# Side-chain replacements in a nanobody against adenosylmethionine decarboxylase

Target, adenosylmethionine decarboxylase from Candidatus Saccharibacteria: MQDNQNKLSIVDQDSTLRIYNLDLRHKVRGLWDENIPLINHTVIEARGLPDEFLNSSKLLKDACDAFCRDTGLSVVERRIHQFEPIGKTVFYVLEESHLSMHTWPESGYLHMDLVTCTKKEKEPLDVAAIFNRHFQPSHIRYIKLKY

Starting nanobody: QVQLVESGGGLVQPGGSLRLSCAASGSIFSINVRGWYRQAPGKQRELVAHISSSDNTKYADSVKGRFTISRDNAKNTVYLQMNSLKPEDTAVYYCNELSLDTSVGYGDSLFFYNSWGQGTQVTVSS

Structure prediction before any mutation:
Amino acid sequence: MQDNQNKLSIVDQDSTLRIYNLDLRHKVRGLWDENIPLINHTVIEARGLPDEFLNSSKLLKDACDAFCRDTGLSVVERRIHQFEPIGKTVFYVLEESHLSMHTWPESGYLHMDLVTCTKKEKEPLDVAAIFNRHFQPSHIRYIKLKY
Amino acid sequence: QVQLVESGGGLVQPGGSLRLSCAASGSIFSINVRGWYRQAPGKQRELVAHISSSDNTKYADSVKGRFTISRDNAKNTVYLQMNSLKPEDTAVYYCNELSLDTSVGYGDSLFFYNSWGQGTQVTVSS
């Protein structure tokens, strides 16, 4: 099998867990391998967050700062944008690349992208535990991409 | 799906002790982080202590030296021994488990389950 990492494995269950993992490096990186960084892309989806939390720039910033500290990510710049009528986008420039969050307070939902080009990776359970400590959702989905 | 049931809360004098228990049932996974959070009135819920399936522990600074987390794998139960209790420890205590299902997945595919208990009240007052 030439590209077993191109297969998408999505489990849509009653549980709060969905796993999606894709590694394209062995298939398409021939020309692309020359001094091009490896990208680690983590997506976390969370449900069951209070709308007061998801509507608060201060609470989102405090949680995101704590998440970055505990995962060893260095924050360079922060921007928070309020959408009308509701919802926020939080964007962090990191030394390692970036982290973004998007909130839907009416649904109790938060979507997080974490993109890094570091060779060191934390174990998924460790990252999820750090996220759980600071965001405390009722449900978590975790997706990891490498390219 | 993991179900979590807390017990052991109650009313205690300052300086007293309580032991909380959190029994897990349903789908049990060997790789997990189990722990205790608490929420005092008007405050955000905060981590008190957690313990991983590899016995790594973490404690909130406010409880270090007074609280001890432990587990009994035969009973699928996590304990929080709370000593030298202070009025500031008054809160609803919630059990939490974040677990990884390694039996489902392919390559780097991972399944996490996150479960919360209903909470048990701890009140420290004279």
């Amino acid at each position: 099998m030439q590209d077993n990492q191109n297969k998408l494995s999505i489990v849509d269950q009653d549980s709060t867990l969905r796993i999606y993992n894709l590694d394209l490096r062995h298939k398409v990186r021939g020309l692309w391998d020359e001094n091009i960084p490896l990208i680690n892309h983590t997506v976390i989806e969370a449900r069951g967050l209070p709308d007061e939390f998801l509507n608060s720039s201060k609470l989102l910033k405090d949680a995101c700062d704590a998440f970055c500290r505990d995962t060893g990510l260095s924050v360079v710049e922060r921007r928070i944008h309020q959408f009308e009528p509701i919802g926020k986008t939080v964007f962090y420039v990191l030394e390692e690349s970036h982290l973004s969050m998007h909130t839907w307070p009416e649904s109790g939902y938060l979507h997080m992208d974490l993109v890094t080009c570091t060779k060191k990776e934390k174990e998924p359970l460790d990252v999820a535990a750090i996220f759980n400590r600071h965001f405390q959702p009722s449900h978590i989905r975790y997706i990891k991409l490498k390219y | 799906q993991v179900q979590l049931v807390e017990s052991g809360g109650g009313l205690v004098q300052p300086g007293g002790s309580l032991r909380l228990s959190c029994a897990a049932s349903g789908s049990i996974f060997s790789i997990n982080v189990r722990g205790w959070y608490r929420q005092a009135p008007g405050k955000q819920r905060e981590l008190v202590a957690h313990i991983s399936s590899s016995d790594n522990t973490k404690y909130a600074d406010s409880v270090k030296g007074r609280f001890t987390i432990s587990r009994d794998n035969a009973k699928n139960t996590v304990y929080l021994q709370m000593n030298s209790l202070k009025p500031e420890d008054t809160a609803v205590y919630y059990c939490n488990e974040l677990s990884l299902d390694t039996s489902v997945g392919y390559g780097d595919s991972l399944f996490f389950y996150n479960s919360w208990g209903q909470g048990t009240q701890v009140t420290v007052s004279s």

The site combines a target helix, bearing P124, L125, A128, A129, N132 and R133, with the following loop (Q136, P137) and a strand beginning at S138. Numbering is sequential along each chain and follows no antibody scheme.

The nonpolar start of the helix is covered by the binder's I31 and V33 in CDR1 and L98, L110 and F112 in CDR3. Further along, binder N96 and N114 hydrogen-bond to target N132, while framework residues Y37, R45, L47 and W116 gather around target R133, Q136 and P137.

All structures and outcomes here are computed, and none has been tested by experiment. Each step makes replacements in the best design so far, called the parent, and is compared with it.

## 1. L98R and S109D

With L98R and S109D in CDR3, computed binding goes down sharply. In the parent, L98 rests on target A128 and A129, and S109 on target I19. The variant cannot be placed reliably, but a long, charged arginine is plausibly a poor partner for two alanine methyl groups.

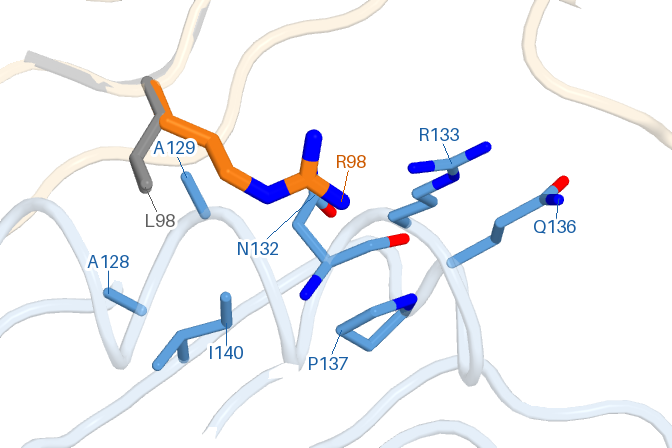
L98R overlaid on the parent's pose near target A128, A129 and N132, with the old side chain gray, the new one orange and target residues blue. Dashes in these pictures mark polar contacts in a single prediction; the text follows the consensus of the predictions, so the two can differ.

## 2. G107W and L110F

Adding two CDR3 aromatics, G107W and L110F, gives a design that ranks worse. The parent's G107 grazes target N21, and its L110 lies against target P124. No dependable new pose emerges, so crowding and the loss of glycine's flexibility are only possible explanations.

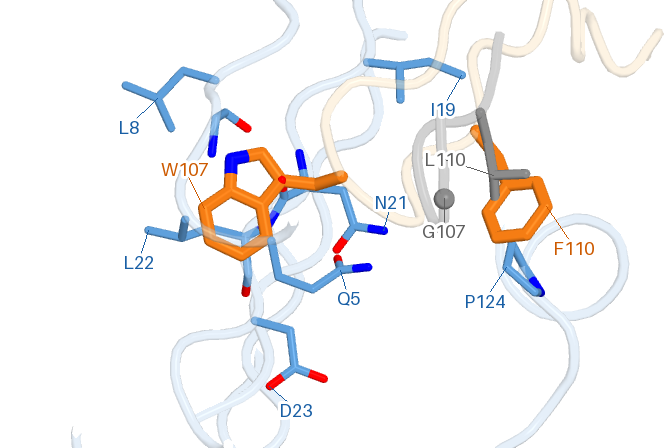
G107W and L110F on the parent's pose, with target I19, N21 and P124.

## 3. L98H and D108V

The CDR3 pair L98H and D108V ranks far worse, and its position on the target is uncertain. In the parent, D108 only brushes target I19, N21 and K146, whereas L98 covers the helix alanines. A polar ring on that nonpolar patch seems the likelier problem, although the two replacements are not separated.

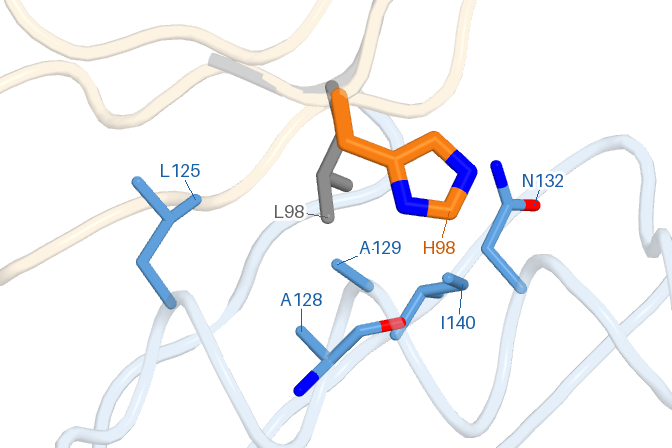
L98H on the parent's pose, beside target A128 and A129.

## 4. V104K and N114R

Computed binding falls steeply when CDR3 takes V104K and N114R. V104 has no lasting target contact, but N114 hydrogen-bonds to target N132 and the backbone of target P137. Arginine probably reaches too far to reproduce these bonds, though there is no trustworthy pose to show it.

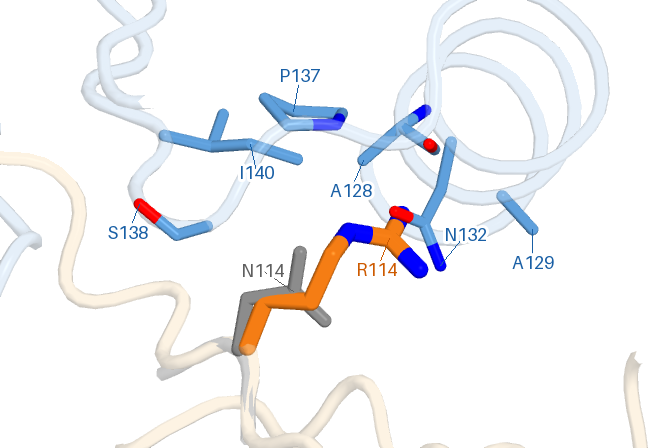
N114R on the parent's pose, near target N132 and P137.

## 5. L110R and N114L

This step combines L110R with N114L and ranks far worse. L110R puts a charge where leucine meets the ring of target P124, and N114L removes an amide suited to target N132 and the neighbouring backbone. Either mismatch could explain why the variant finds no well-defined placement.

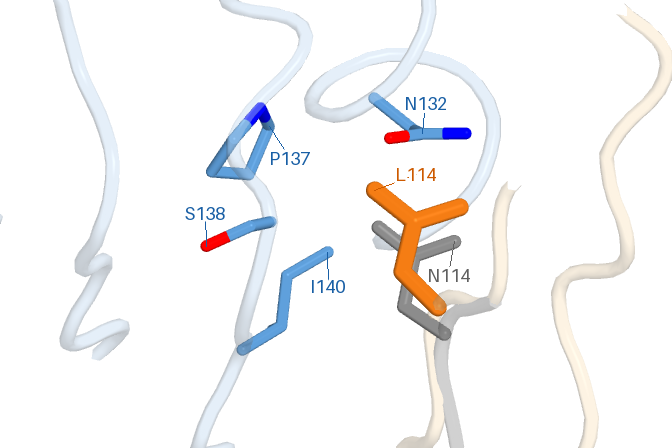
N114L on the parent's pose, facing target N132, P137 and S138.

## 6. D55G, L110Y and F111H

With D55G in CDR2 and L110Y and F111H in CDR3, computed binding goes up, and all three are carried forward. Y110 keeps the leucine's contact with target P124 and adds both packing and a backbone hydrogen bond with target Y142. H111 lies against target R141, where F111 had no steady partner, and position 55 remains out of contact.

The pose shifts, and binder R45 loses its packing against target Q136. Closer pairing of CDR3 with the target strand may account for the gain, but no single replacement can be credited.

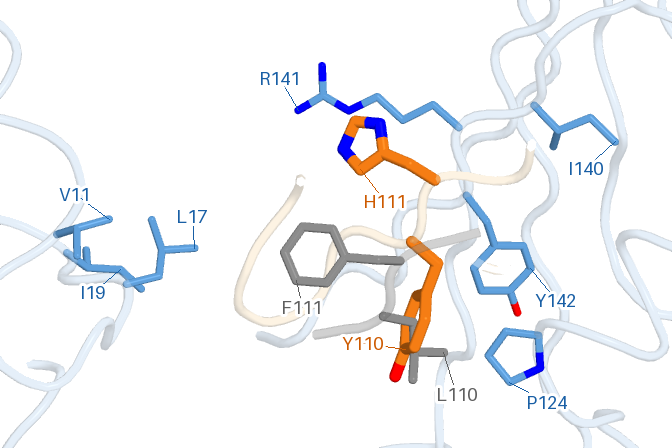
L110Y and F111H with target P124, R141 and Y142.

## 7. K58E and S109T

K58E in CDR2 and S109T in CDR3 together rank better and define the next parent. K58 holds a positive charge near target R133, whereas E58 touches that arginine lightly and presumably relieves the repulsion. At binder position 109, a hydrogen bond to target R141 gives way to packing against it, perhaps helped by threonine's extra methyl group.

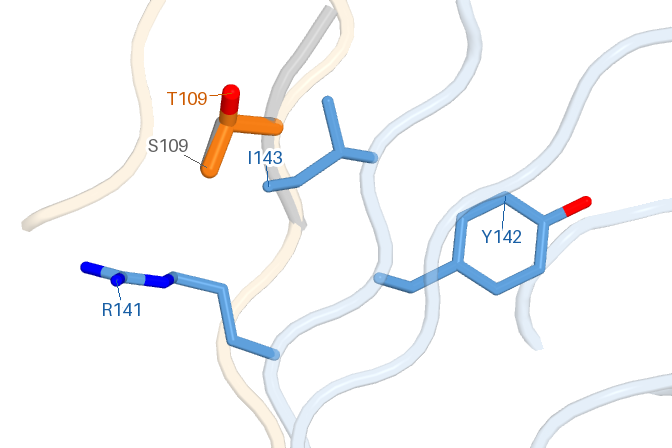
S109T beside target R141, Y142 and I143.

## 8. L98Y and Y113R

A large drop in computed binding follows L98Y and Y113R in CDR3. The parent's L98 sits against target A128 and N132, and its Y113 against target H139. The new contacts cannot be established, but tyrosine may be too bulky for the space that leucine fills beside the helix.

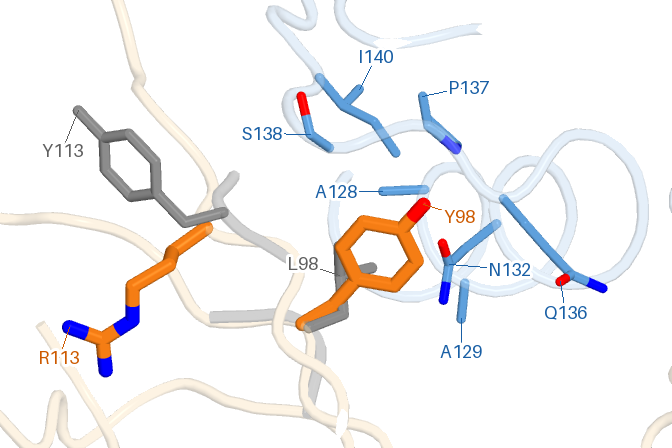
L98Y and Y113R on the parent's pose, with target A128, N132 and S138.

## 9. N32F, N96D and F112L

The design bearing N32F in CDR1 and N96D and F112L in CDR3 ranks far worse and has no reliable pose. In the parent, binder N32 only skims target L125, while N96 hydrogen-bonds to target N132. F112 spans helix and strand, touching target P124, L125, A128, I140 and Y142. Leucine would probably fill that space less well, and aspartate lacks asparagine's side-chain hydrogen-bond donor.

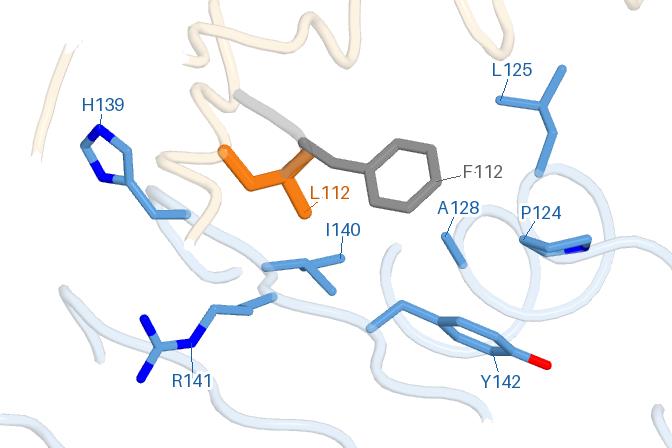
F112L on the parent's pose, among target P124, L125, A128, I140 and Y142.

## 10. H50Y and Y110F

Computed binding goes down greatly with H50Y in CDR2 and Y110F in CDR3. H50 makes glancing contact with target A129 and R133, whereas Y50 presses against A129, and the pose shifts. F110 preserves the packing with target P124 and Y142 and the backbone bond. The larger ring at 50 or the missing hydroxyl at 110 could be responsible, but the contacts do not explain so large a loss.

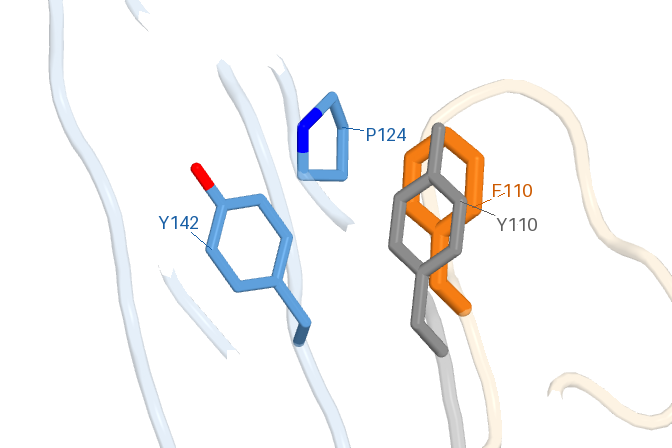
Y110F against target P124 and Y142.

## 11. L98M, Y110N and N114K

Three CDR3 replacements, L98M, Y110N and N114K, rank far worse and leave the pose unresolved. All alter engaged residues: L98 on the target helix, Y110 against target P124 and Y142, and N114 bonded to target N132, P137 and S138. Losing both a ring and an amide could be enough, so little can be inferred about methionine.

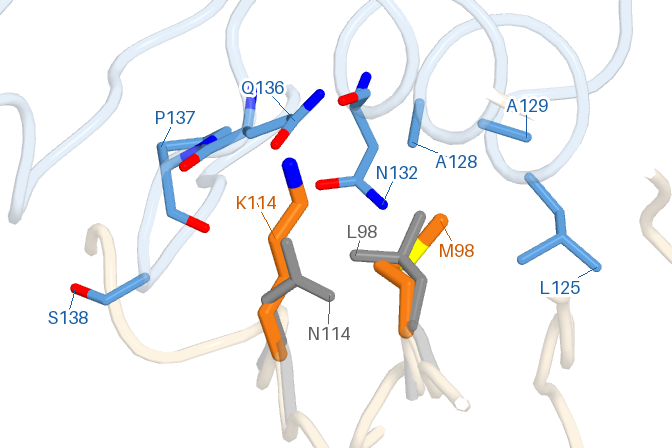
N114K and L98M on the parent's pose, near target A128, N132 and P137.

## 12. S99A and Y113K

S99A and Y113K, both in CDR3, raise computed binding and enter the parent. Neither residue at 99 has a steady target contact, and K113 lies against target H139 as the tyrosine did. Elsewhere, binder V33 loses contact with target A129. Nothing here clearly explains the gain, but position 113 evidently does not require a ring.

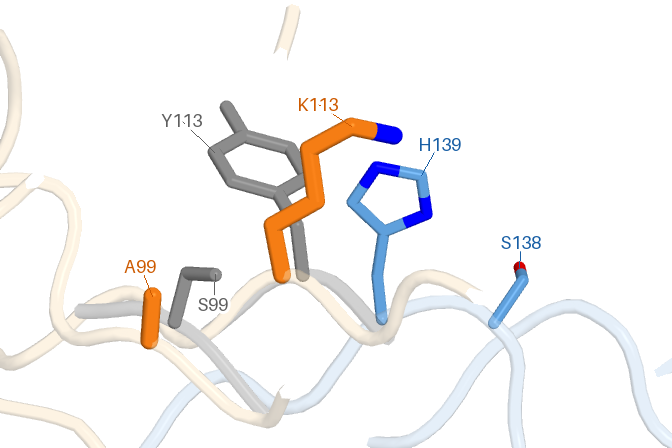
Y113K and S99A, with target S138 and H139.

## 13. S54G and G105S

The variant with S54G in CDR2 and G105S in CDR3 ranks better and becomes the parent. Neither position makes a persistent target contact before or after. Adding or removing glycine changes the backbone shapes a loop can adopt, so an indirect effect is possible.

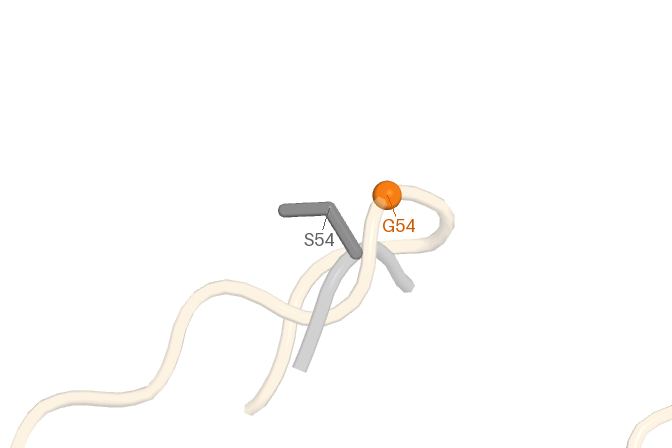
S54G, with no target residue near enough to draw.

## 14. E58P and L98F

Pairing E58P in CDR2 with L98F in CDR3 sends computed binding far down. P58 still grazes target R133, and F98 meets the same target residues as leucine: A128, A129, N132 and I140. However, binder V33 loses its packing with target L125, Y37 its packing with target R133, and N96 its hydrogen bond to target N132. The larger ring may hold these neighbours off the helix, although proline could also distort the backbone.

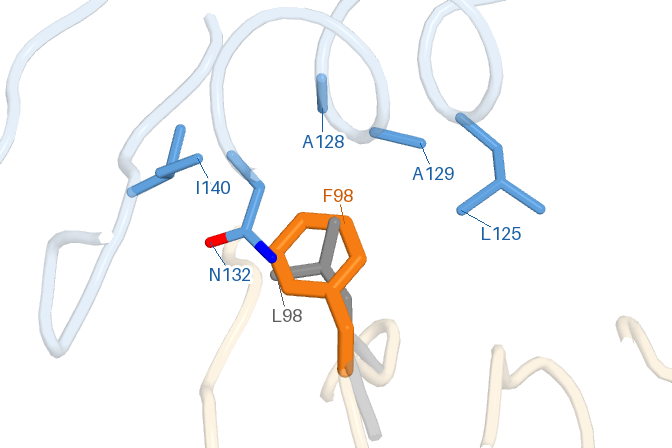
L98F among target A128, A129, N132 and I140.

## 15. S30D and T57I

With S30D in CDR1 and T57I in CDR2, computed binding is essentially unchanged, and the parent is retained. Neither the old nor the new side chains engage the target consistently, which fits the neutral result.

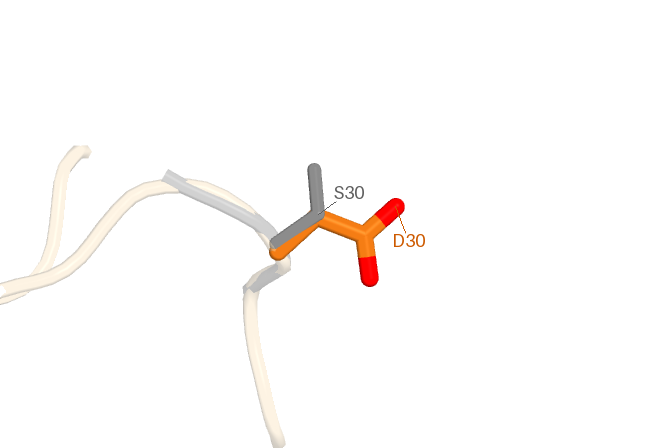
S30D, with no target residue within drawing range.

## 16. S52T, T57I and V104L

S52T and T57I in CDR2, together with V104L in CDR3, rank about level with the parent and are not kept. Position 52 brushes target L125 either way, and the other two remain without steady contacts. Binder I31 and V33 gain packing with target L125 and A129, respectively, while binder L98 loses its contact with that alanine. These changes may offset one another.

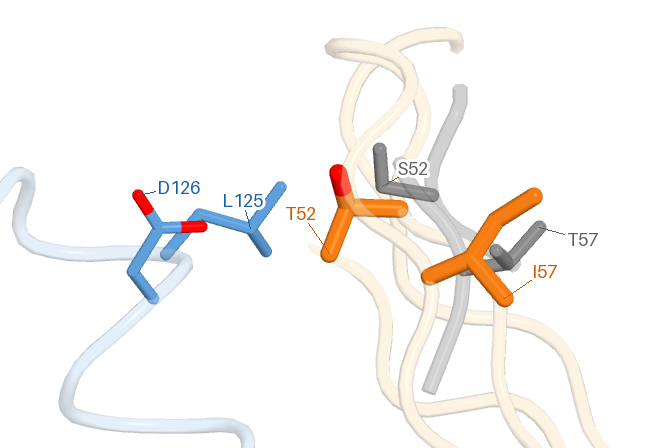
S52T and T57I, with target L125 and D126.

## 17. N96L, D108Q and K113R

The CDR3 replacements N96L, D108Q and K113R lower computed binding steeply. L96 hardly reaches target N132 and cannot make the asparagine's hydrogen bond. Q108 keeps the backbone bond and packing with target K144 but, being neutral, loses the aspartate's salt bridge to target K146. R113 remains against target H139.

Binder N114 gains packing with target N132, while binder Y37 loses packing and R45 a hydrogen bond with target Q136. The lost polar interactions are the likely cause, though their shares are unknown.

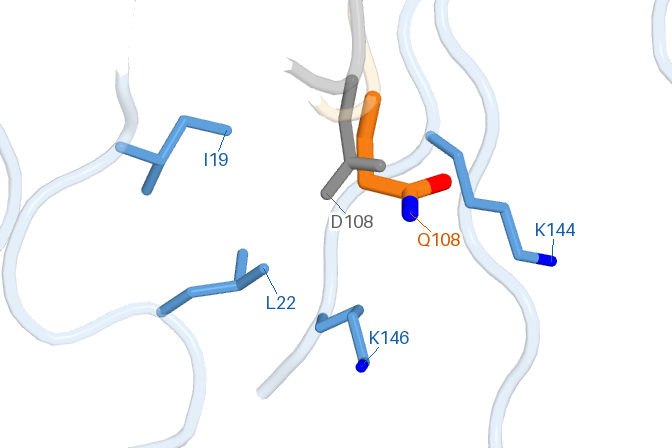
D108Q near target K144 and K146.

## What the target wants from a binder

The best design comes from step 13 and carries S54G, D55G, K58E, S99A, G105S, S109T, L110Y, F111H and Y113K. It ranks far better than the start, and its interface is predicted with confidence.

Final nanobody: QVQLVESGGGLVQPGGSLRLSCAASGSIFSINVRGWYRQAPGKQRELVAHISSGGNTEYADSVKGRFTISRDNAKNTVYLQMNSLKPEDTAVYYCNELALDTSVSYGDTYHFKNSWGQGTQVTVSS

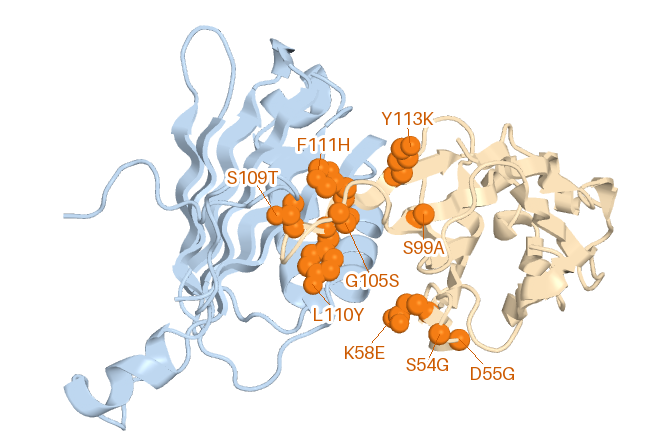
The whole final complex, with the target pale blue, the binder pale orange and side chains that differ from the start as orange spheres.

The predictions favor a binder that covers the target helix with closely fitting nonpolar side chains: valine at 33 against target L125, leucine at 98 over target A128 and A129, and phenylalanine at 112 between helix and strand. Around target N132 they favor short, neutral amides at binder positions 96 and 114. Framework Y37 also bonds to that asparagine and, with R45, L47 and W116, holds the region of target R133 and Q136.

Along the strand, the favored CDR3 pairs its backbone at 108, 110, 112 and 114 with target K144, Y142, I140 and S138, respectively. Tyrosine at 110 adds packing, and aspartate at 108 meets the charge of target K146. In between, binder T109 and H111 lie against target R141, and K113 against target H139. Near target R133, glutamate at binder position 58 appears preferable to lysine.

Because every step changes several residues, these preferences are inferences. Within that limit, the predictions favor avoiding rings or charge at 98, long basic or nonpolar side chains at 114, loss of the amide at 96 and a smaller side chain at 112. Peripheral positions such as 30, 52 and 57 seem to leave more freedom.